# Tuning a minibinder against an SH3 domain-containing protein

A phenylalanine on one of the target's strands stands out at this binding site, amid other aromatic and aliphatic side chains and a few polar ones. The target is an SH3 domain-containing protein from Thermodesulfobacteriota, and the binder is a 67-residue miniprotein.

Target sequence: MNKTAPFKILRTCLLATPLIFSLAGSVNAKSIGKDQVNIREQPNTNSPVLFIAPLGYPIKIVKESNGWVYFKDWQNNNGWVHKPLISNIDTAVIIVEKANIRSTSNTSGSVVANAEFGEIYTIQARAKNWVKLGYYESGATVGWIRTDLIFGH

Starting binder: MKKLEAVIEIKIGGYTVIGYAEYIDGKVYLRDYYNKDHPDIPLPKFYQEAAEEKLKRVFKKVFEAEE

A model of the two together, with the target as the first chain:
């Protein structure tokens, strides 16, 4: 009667968990540390550029080779980046069209800002199903957002 | 047949995107868009969808204001 696709979400998240768990210490710890960074097909400067990553682009490192890092993003875009261009700063990208950012880590908190799809923020703190966002350059706090509205938590 | 055209610049995430659209008989047709800083390199898939949607909204406002 009322069954559409409940198992899909569970399969996707859980099937990746064992491998991600072995890398869990760094899942949210890495981002692209410079603006306008080339993401390449192969780990060398002669390889074609697949796309350009903005500052703070969150990545999940998969492997390293000769000073290059191969990563995945949240949409399975993959590529090689020169290792010195990676930062240990945790960041999140907004994955919904518009998101409320709140004064507290719950839905009772007042809306203090809005974020739009694709915007990137630093992660300053975590509380259950919420993260505290900051501005990359100033380090100023923006507010709290639910983790289901972002990638990078 | 009434035809207008425009080029606009928007921001989406960390990208600056240039779009080109035509306005024909009250409808917006997004003809092209690209990363201003790297025109030959496509946006990642995630941002392509968002750019198209945002560009169509902005073009509609621009064309309706000029009509």
């Amino acid at each position: 009667m009322n069954k559409t696709a409940p198992f899909k979400i569970l399969r996707t998240c859980l099937l990746a968990t064992p491998l991600i768990f072995s890398l869990a210490g760094s899942v949210n710890a890495k981002s692209i540390g410079k603006d306008q960074v080339n993401i390449r097909e192969q780990p060398n400067t002669n390889s074609p550029v697949l796309f350009i990553a903005p500052l703070g682009y969150p990545i999940k490192i998969v492997k390293e080779s000769n000073g290059w890092v191969y990563f995945k993003d949240w949409q399975n875009n993959n590529g090689w980046v020169h290792k010195p261009l990676i930062s240990n700063i945790d960041t999140a990208v907004i994955i919904v069209e518009k998101a409320n950012i709140r004064s507290t880590s719950n839905t009772s908190g007042s809306v203090v800002a809005n974020a739009e799809f694709g915007e990137i923020y630093t992660i300053q703190a975590r509380a259950k199903n919420w993260v505290k966002l900051g501005y990359y350059e100033s380090g100023a706090t923006v507010g709290w957002i639910r983790t289901d509205l972002i990638f990078g938590h | 047949m009434k035809k207008l055209e425009a080029v606009i610049e928007i921001k989406i995430g960390g990208y600056t995107v240039i779009g080109y659209a035509e306005y024909i008989d009250g409808k917006v047709y997004l003809r092209d868009y690209y990363n201003k800083d790297h025109p030959d390199i496509p946006l990642p898939k995630f941002y392509q969808e968002a750019a198209e949607e945002k560009l169509k909204r902005v073009f509609k406002k621009v064309f309706e204001a000029e009509e």

All structures and binding outcomes here were computed, and none was measured. Each candidate was made from the best design so far and compared with it. Residues belong to the binder unless labelled as the target's.

## 1. Gly14 to Pro

Mutating the loop residue Gly14 to Pro was predicted to stabilize the complex. Glycine had only grazed target Pro54 and Gly118, whereas proline packed against target Pro54, although Phe46 lost a backbone hydrogen bond to target Gln75. The ring probably added nonpolar contact and stiffened the loop. Pro14 was kept.

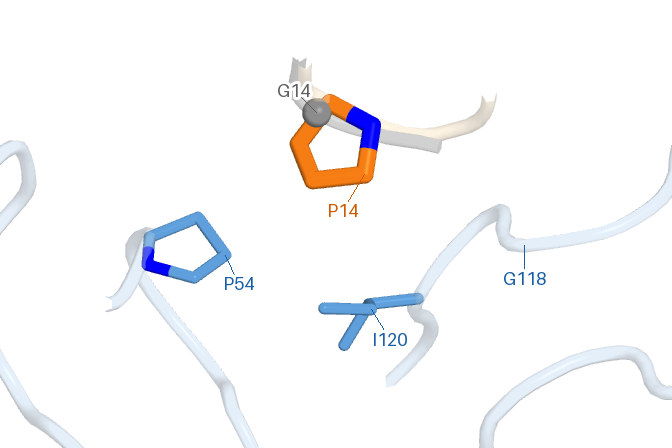
Gly14 to Pro near target Pro54, Gly118 and Ile120, with the old side chain gray, the new one orange and target residues blue. In every panel, a dashed line is a polar contact in that particular model; some don't hold up in repeat predictions, and the text doesn't count them.

## 2. Ile12 to Leu, His38 to Asn, Pro44 to Phe

Ile12 to Leu in the first strand, with the loop mutations His38 to Asn and Pro44 to Phe, was strongly disfavored by the calculation. His38 had hydrogen-bonded to target Gln36, and Pro44 had rested on target Phe51 and Tyr57. The candidate had no reliable placement, so its contacts could not identify a cause.

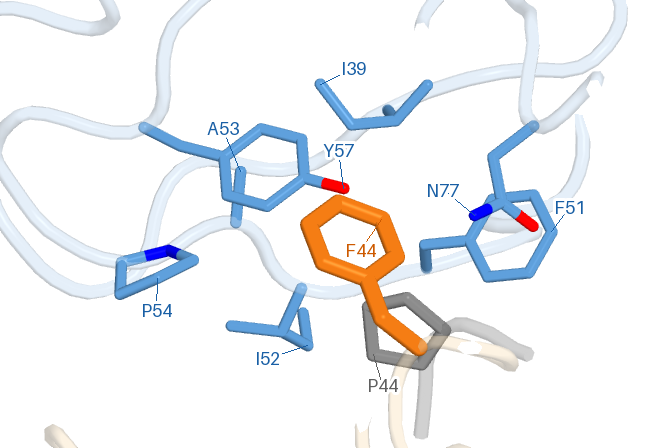
Pro44 to Phe near target Phe51, Pro54 and Tyr57.

## 3. Tyr15 to Met, Pro44 to Phe

Tyr15 to Met in the second strand, paired with Pro44 to Phe, came out ahead in the prediction. Methionine stayed against target Pro54 but lacked tyrosine's hydrogen bond to the backbone of target Ile52. Phe44 kept proline's partners and added target Ile39, Ala53 and Pro54, a nonpolar patch suited to a broad ring. Pro42 and Lys45 also settled against target Phe51. Both mutations were carried forward.

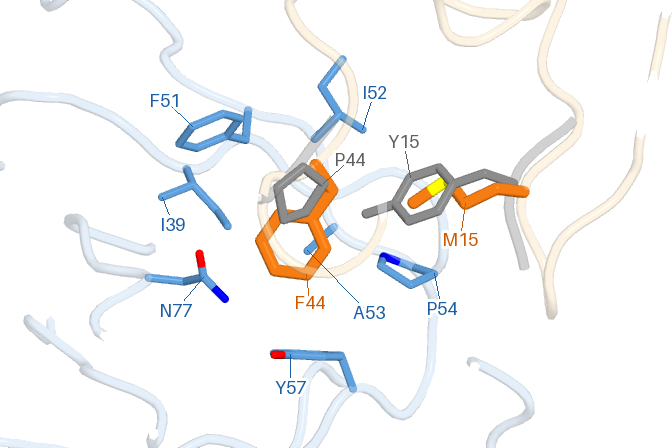
Pro44 to Phe and Tyr15 to Met near target Ile39, Phe51, Ile52 and Pro54.

## 4. Ile12 to Leu, Asp37 to Asn

Combining Ile12 to Leu with Asp37 to Asn, in a loop, was predicted to destabilize the complex greatly. Before and after, position 12 only brushed target Phe117, and position 37 target Gln36. Met15 came away from target Pro54, and new contacts with target Gln75 and Asn77 apparently did not compensate.

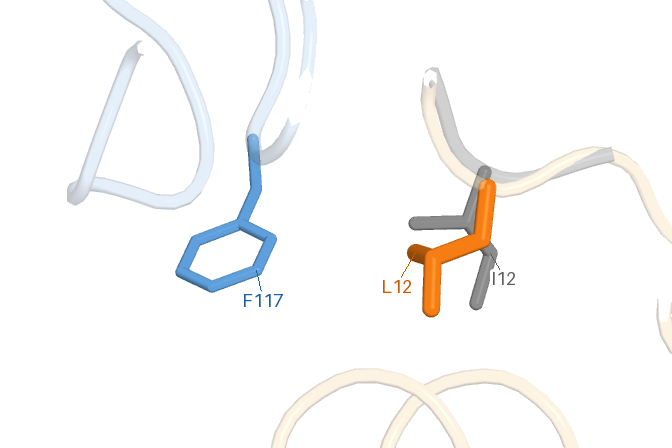
Ile12 to Leu beside target Phe117.

## 5. Ile12 to Leu

Alone, Ile12 to Leu came out far behind in the prediction. Contact with target Phe117 remained marginal, but Met15 and Phe44 both left target Pro54. Isoleucine's branching near the backbone suits strands and may have kept these neighbors positioned. This mutation could thus account for candidates 2 and 4.

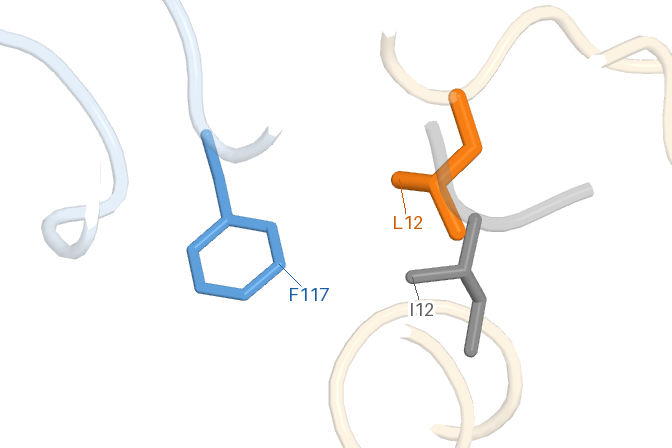
Ile12 to Leu near target Phe117.

## 6. Lys11 to Glu, Met15 to Tyr, Phe44 to Pro

The calculation disfavored Lys11 to Glu, in the first strand, together with the reversions Met15 to Tyr and Phe44 to Pro. Position 11 had no persistent target contact either way. Tyr15 regained its hydrogen bond, but Pro44 reached only target Phe51 and Tyr57, suggesting that the bond could not replace the lost packing.

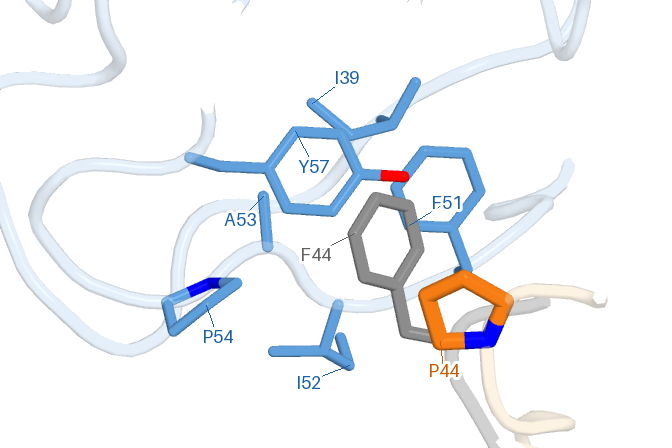
Phe44 to Pro near target Ile39, Phe51 and Tyr57.

## 7. Ile12 to Leu, Asp37 to Glu, Arg57 to Lys

Ile12 to Leu, Asp37 to Glu and the helix mutation Arg57 to Lys were together strongly disfavored by the calculation. Lysine preserved the salt bridge to target Glu97, and positions 12 and 37 stayed peripheral. Met15 again lost target Pro54, so Leu12 may have been enough to explain the result.

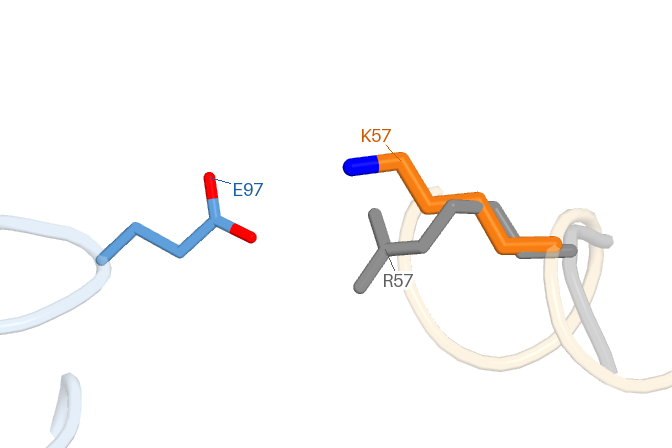
Arg57 to Lys beside target Glu97.

## 8. Glu9 to Tyr, Pro14 to Arg, Tyr47 to Phe

Glu9 to Tyr in the first strand, Pro14 to Arg and Tyr47 to Phe in the helix came out far behind, with no dependable pose predicted. Pro14 had packed against target Pro54 and Ile120. Tyr47 had hydrogen-bonded to the backbone of target Gly118, which phenylalanine's side chain cannot do. Any of the three could have been responsible.

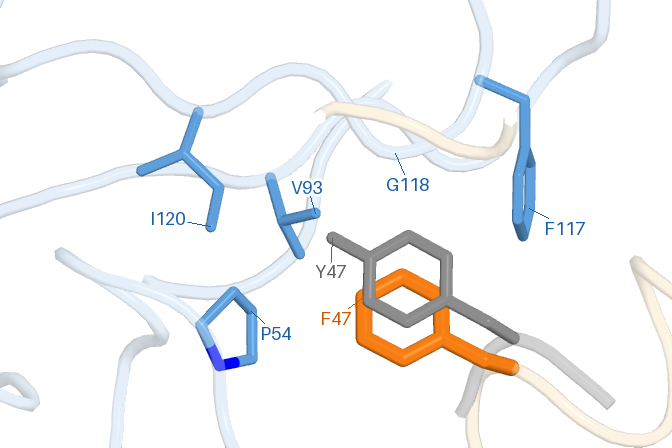
Tyr47 to Phe near target Phe117, Gly118 and Ile120.

## 9. Met15 to Ile, Leu43 to Phe, Phe44 to Asn

Met15 to Ile, with the loop mutations Leu43 to Phe and Phe44 to Asn, was predicted to destabilize the complex. Ile15 still met target Pro54, while position 43 lost its faint touch on target Phe51. Asn44 hydrogen-bonded to target Tyr57 but gave up target Ile39, Ala53 and Pro54. A small polar group probably covered this patch poorly.

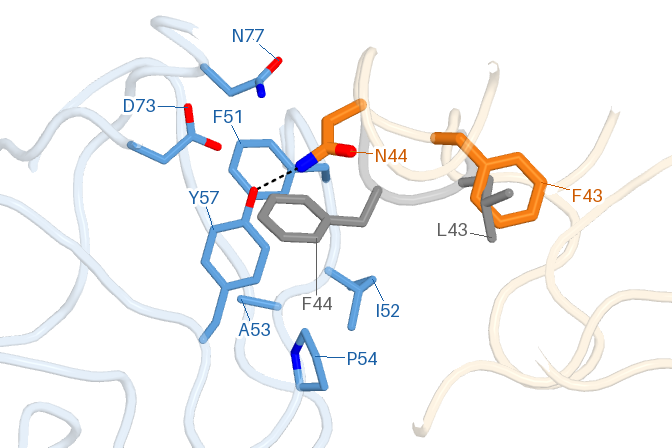
Phe44 to Asn and Leu43 to Phe near target Phe51, Tyr57 and Asn77.

## 10. Val7 to Glu

Val7 to Glu, in the first strand, was disfavored by the calculation. Neither residue held a target contact, and Phe44 even gained one with target Asn77, so the interface offered no explanation. Glutamate may have suited the binder's fold less well.

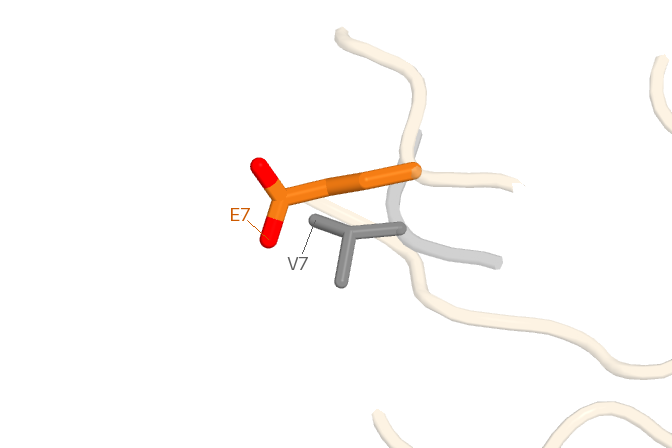
Val7 to Glu, with no target residue close enough to draw.

## 11. Leu43 to Ile, Phe46 to Leu, Tyr47 to Phe

Leu43 to Ile, with Phe46 to Leu and Tyr47 to Phe in the helix, came out far behind in the prediction. The binder could not be placed with confidence. Phe46 had nestled among target Tyr57, Val93, Ile95 and Phe117. Shrinking it while removing the Tyr47 hydroxyl may have loosened the helix's hold, though no mutation was isolated.

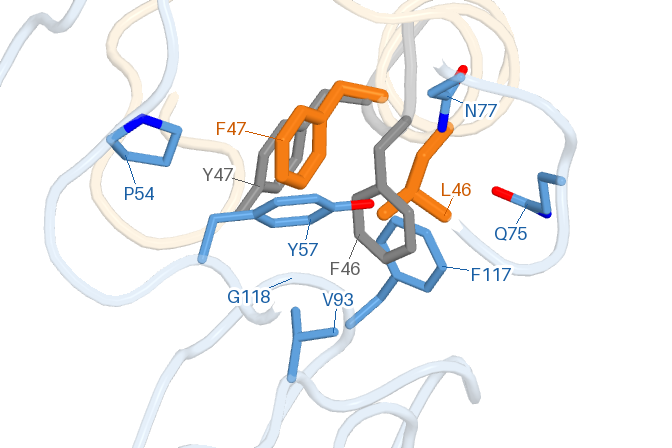
Phe46 to Leu and Tyr47 to Phe near target Tyr57, Val93, Phe117 and Gly118.

## 12. Glu9 to Trp, Asp37 to Leu

The calculation strongly disfavored Glu9 to Trp with Asp37 to Leu, and the pose was uncertain. Glu9 had no lasting target contact and Asp37 only skimmed target Gln36, so the old contacts did not explain the cost of exchanging two charges for hydrophobic groups.

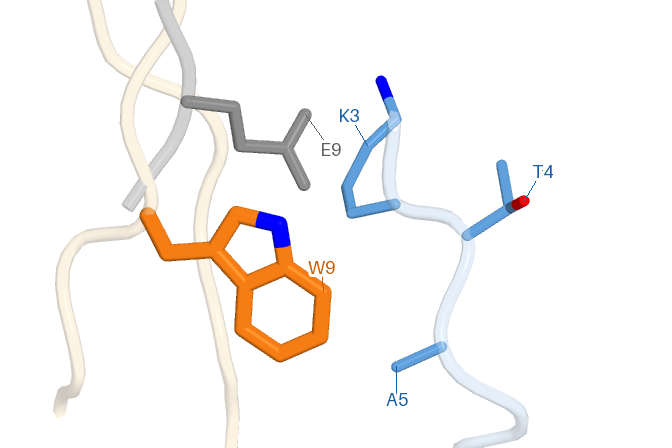
Glu9 to Trp near target Lys3, Thr4 and Ala5.

## 13. Phe44 to Pro

By itself, Phe44 to Pro was predicted to destabilize the complex. Proline kept target Phe51 and Tyr57 but lost target Ile39, Ala53 and Pro54, while Pro42 and Lys45 slipped off target Phe51. This isolated a benefit of Phe44, probably from covering the patch and seating its neighbors.

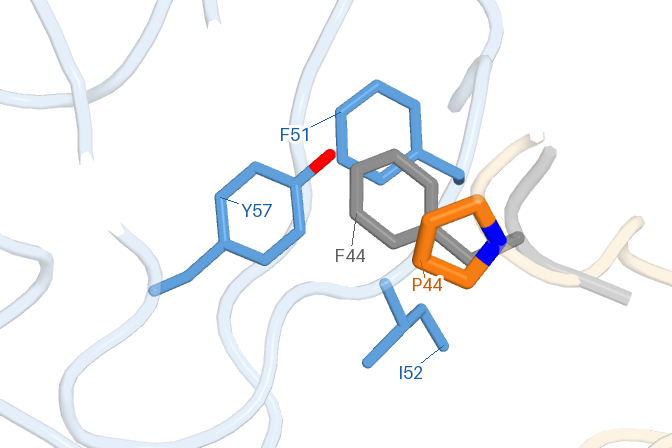
Phe44 to Pro near target Phe51, Ile52 and Tyr57.

## 14. Leu43 to Met

Leu43 to Met came out far behind in the prediction, without a trustworthy pose. Leucine had scarcely reached target Phe51, so lost contact was an unlikely cause. It may instead have supported the loop that presents Phe44.

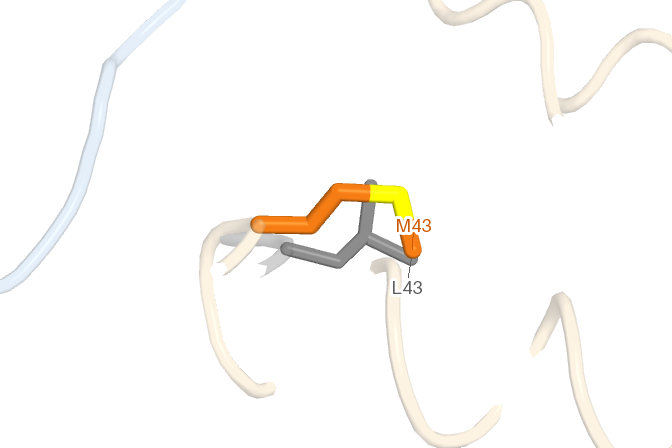
Leu43 to Met, with no target residue near enough to show.

## 15. Ile41 to Leu, Lys45 to Arg

Ile41 to Leu in the loop and Lys45 to Arg in the helix were jointly disfavored by the calculation. Arginine kept lysine's contacts with target Phe51 and Asn77. Leucine retained target Val49 and Ile52 but lost target Phe51, hinting that isoleucine's shape fitted better.

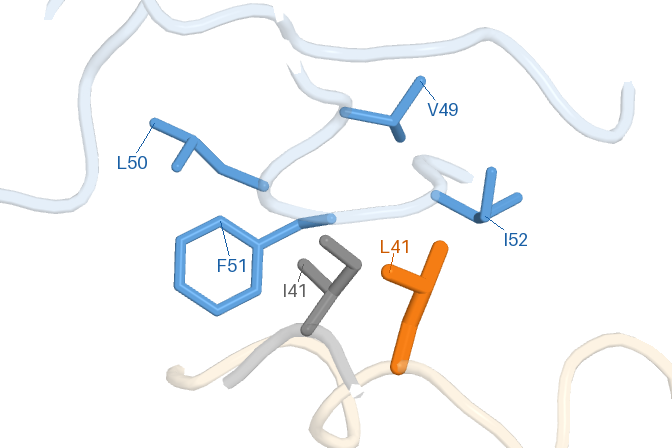
Ile41 to Leu near target Val49, Phe51 and Ile52.

## 16. Glu9 to Lys

Glu9 to Lys was predicted to destabilize the complex severely. Neither side chain steadily touched the target, yet Met15, Pro42 and Lys45 each lost a contact. Tyrosine, tryptophan and lysine all removed a negative charge here, which may have mattered indirectly, though only lysine was tested alone.

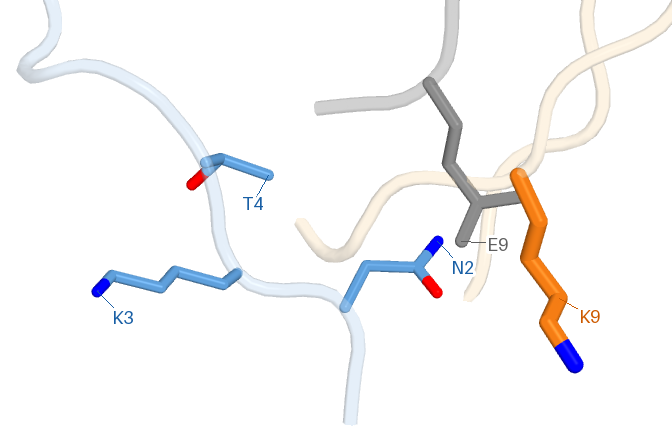
Glu9 to Lys near target Asn2, Lys3 and Thr4.

## 17. Arg31 to Leu, Asn35 to Asp, His38 to Asn

Arg31 to Leu and Asn35 to Asp in the third strand, plus His38 to Asn, were favored by the calculation. Positions 31 and 35 had no regular target partners before or after. Asn38 preserved the hydrogen bond to target Gln36 and the packing on target Ile52, but no longer packed against target Gln36. The contacts did not explain the gain. All three mutations were kept.

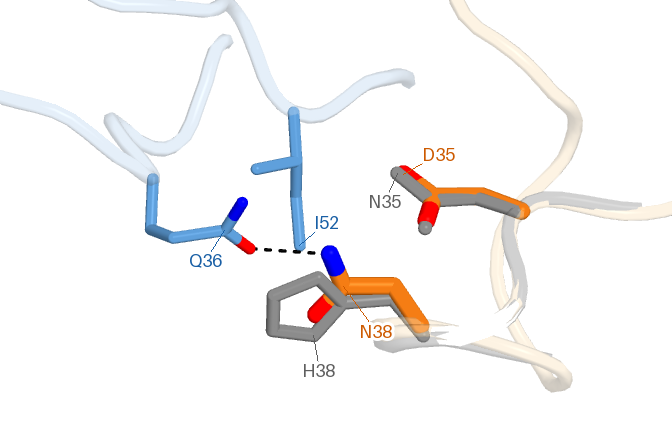
His38 to Asn and Asn35 to Asp near target Gln36 and Ile52.

## 18. Ala50 to Phe

Ala50 to Phe, in the helix, was predicted to stabilize the complex. Alanine had touched only target Phe117, while phenylalanine also reached target Glu97, and Arg57 regained its salt bridge to that glutamate. The ring probably filled spare room beside the target's aromatic side chain. Phe50 was carried forward.

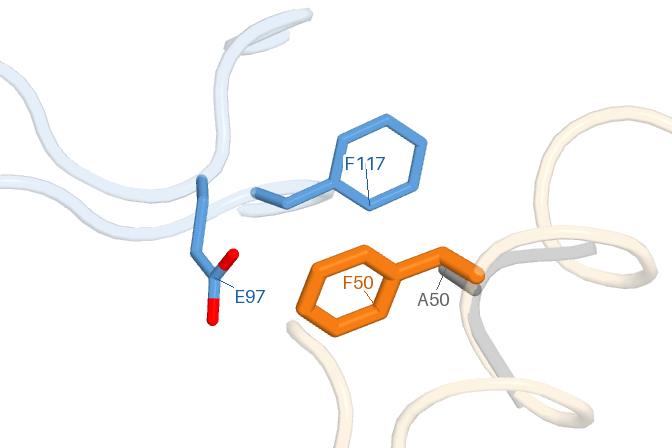
Ala50 to Phe near target Glu97 and Phe117.

## 19. Phe46 to Trp

Phe46 to Trp came out behind in the prediction. Tryptophan kept target Tyr57, Val93 and Phe117 but traded target Trp74 and Ile95 for target Gln75 and Phe151. Gly13 gained a backbone hydrogen bond to target Phe117, while Met15, Pro42 and Phe44 each lost a contact. The larger ring may have nudged the binder out of position.

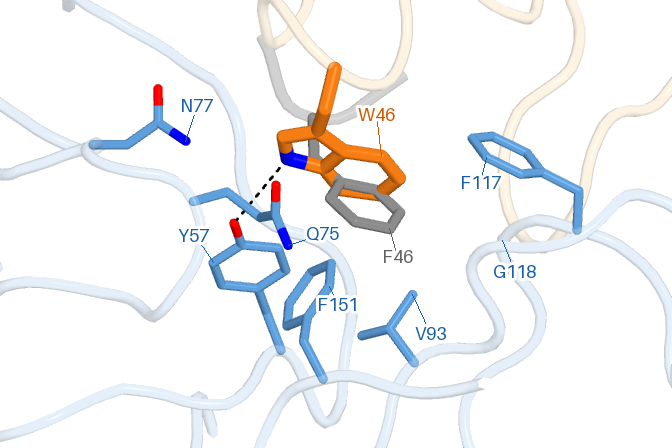
Phe46 to Trp near target Tyr57, Val93, Phe117 and Phe151.

## The final design

Candidate 18 was the best overall, far ahead of the start in the prediction and with a confidently modelled interface. It carried Pro14, Met15, Leu31, Asp35, Asn38, Phe44 and Phe50.

Final binder: MKKLEAVIEIKIGPMTVIGYAEYIDGKVYLLDYYDKDNPDIPLFKFYQEFAEEKLKRVFKKVFEAEE

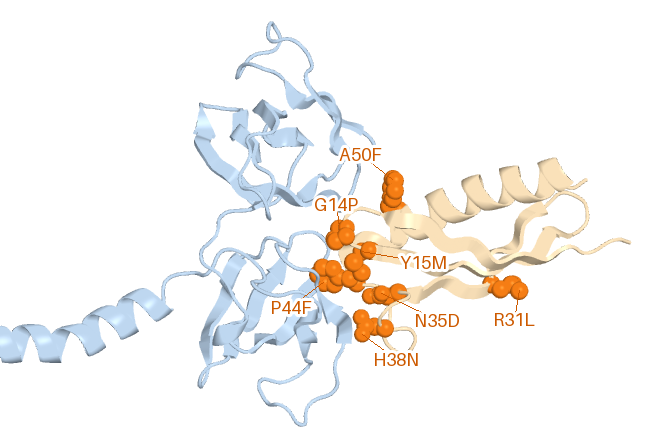
The final complex, with the target pale blue, the binder pale orange and side chains that differ from the start as orange spheres.

## What this target wants from a binder

The predictions favored nonpolar side chains of well-matched shape. Phenylalanine suited position 44 on the patch around target Phe51, position 46 among target Tyr57, Trp74, Val93, Ile95 and Phe117, and position 50 beside target Phe117. Proline suited position 14 against target Pro54. Met15 and Ile41 completed the packing, though neither was tested alone.

The favored design also kept three polar links: Asn38 to target Gln36, Tyr47 to the backbone of target Gly118, and Arg57 to target Glu97. Their individual worth was not isolated.

The calculations argued against small residues at 44 and tryptophan at 46. They also favored leaving Val7, Glu9, Ile12 and Leu43 alone: these had little or no target contact, yet even the conservative swaps at 12 and 43 carried large predicted costs.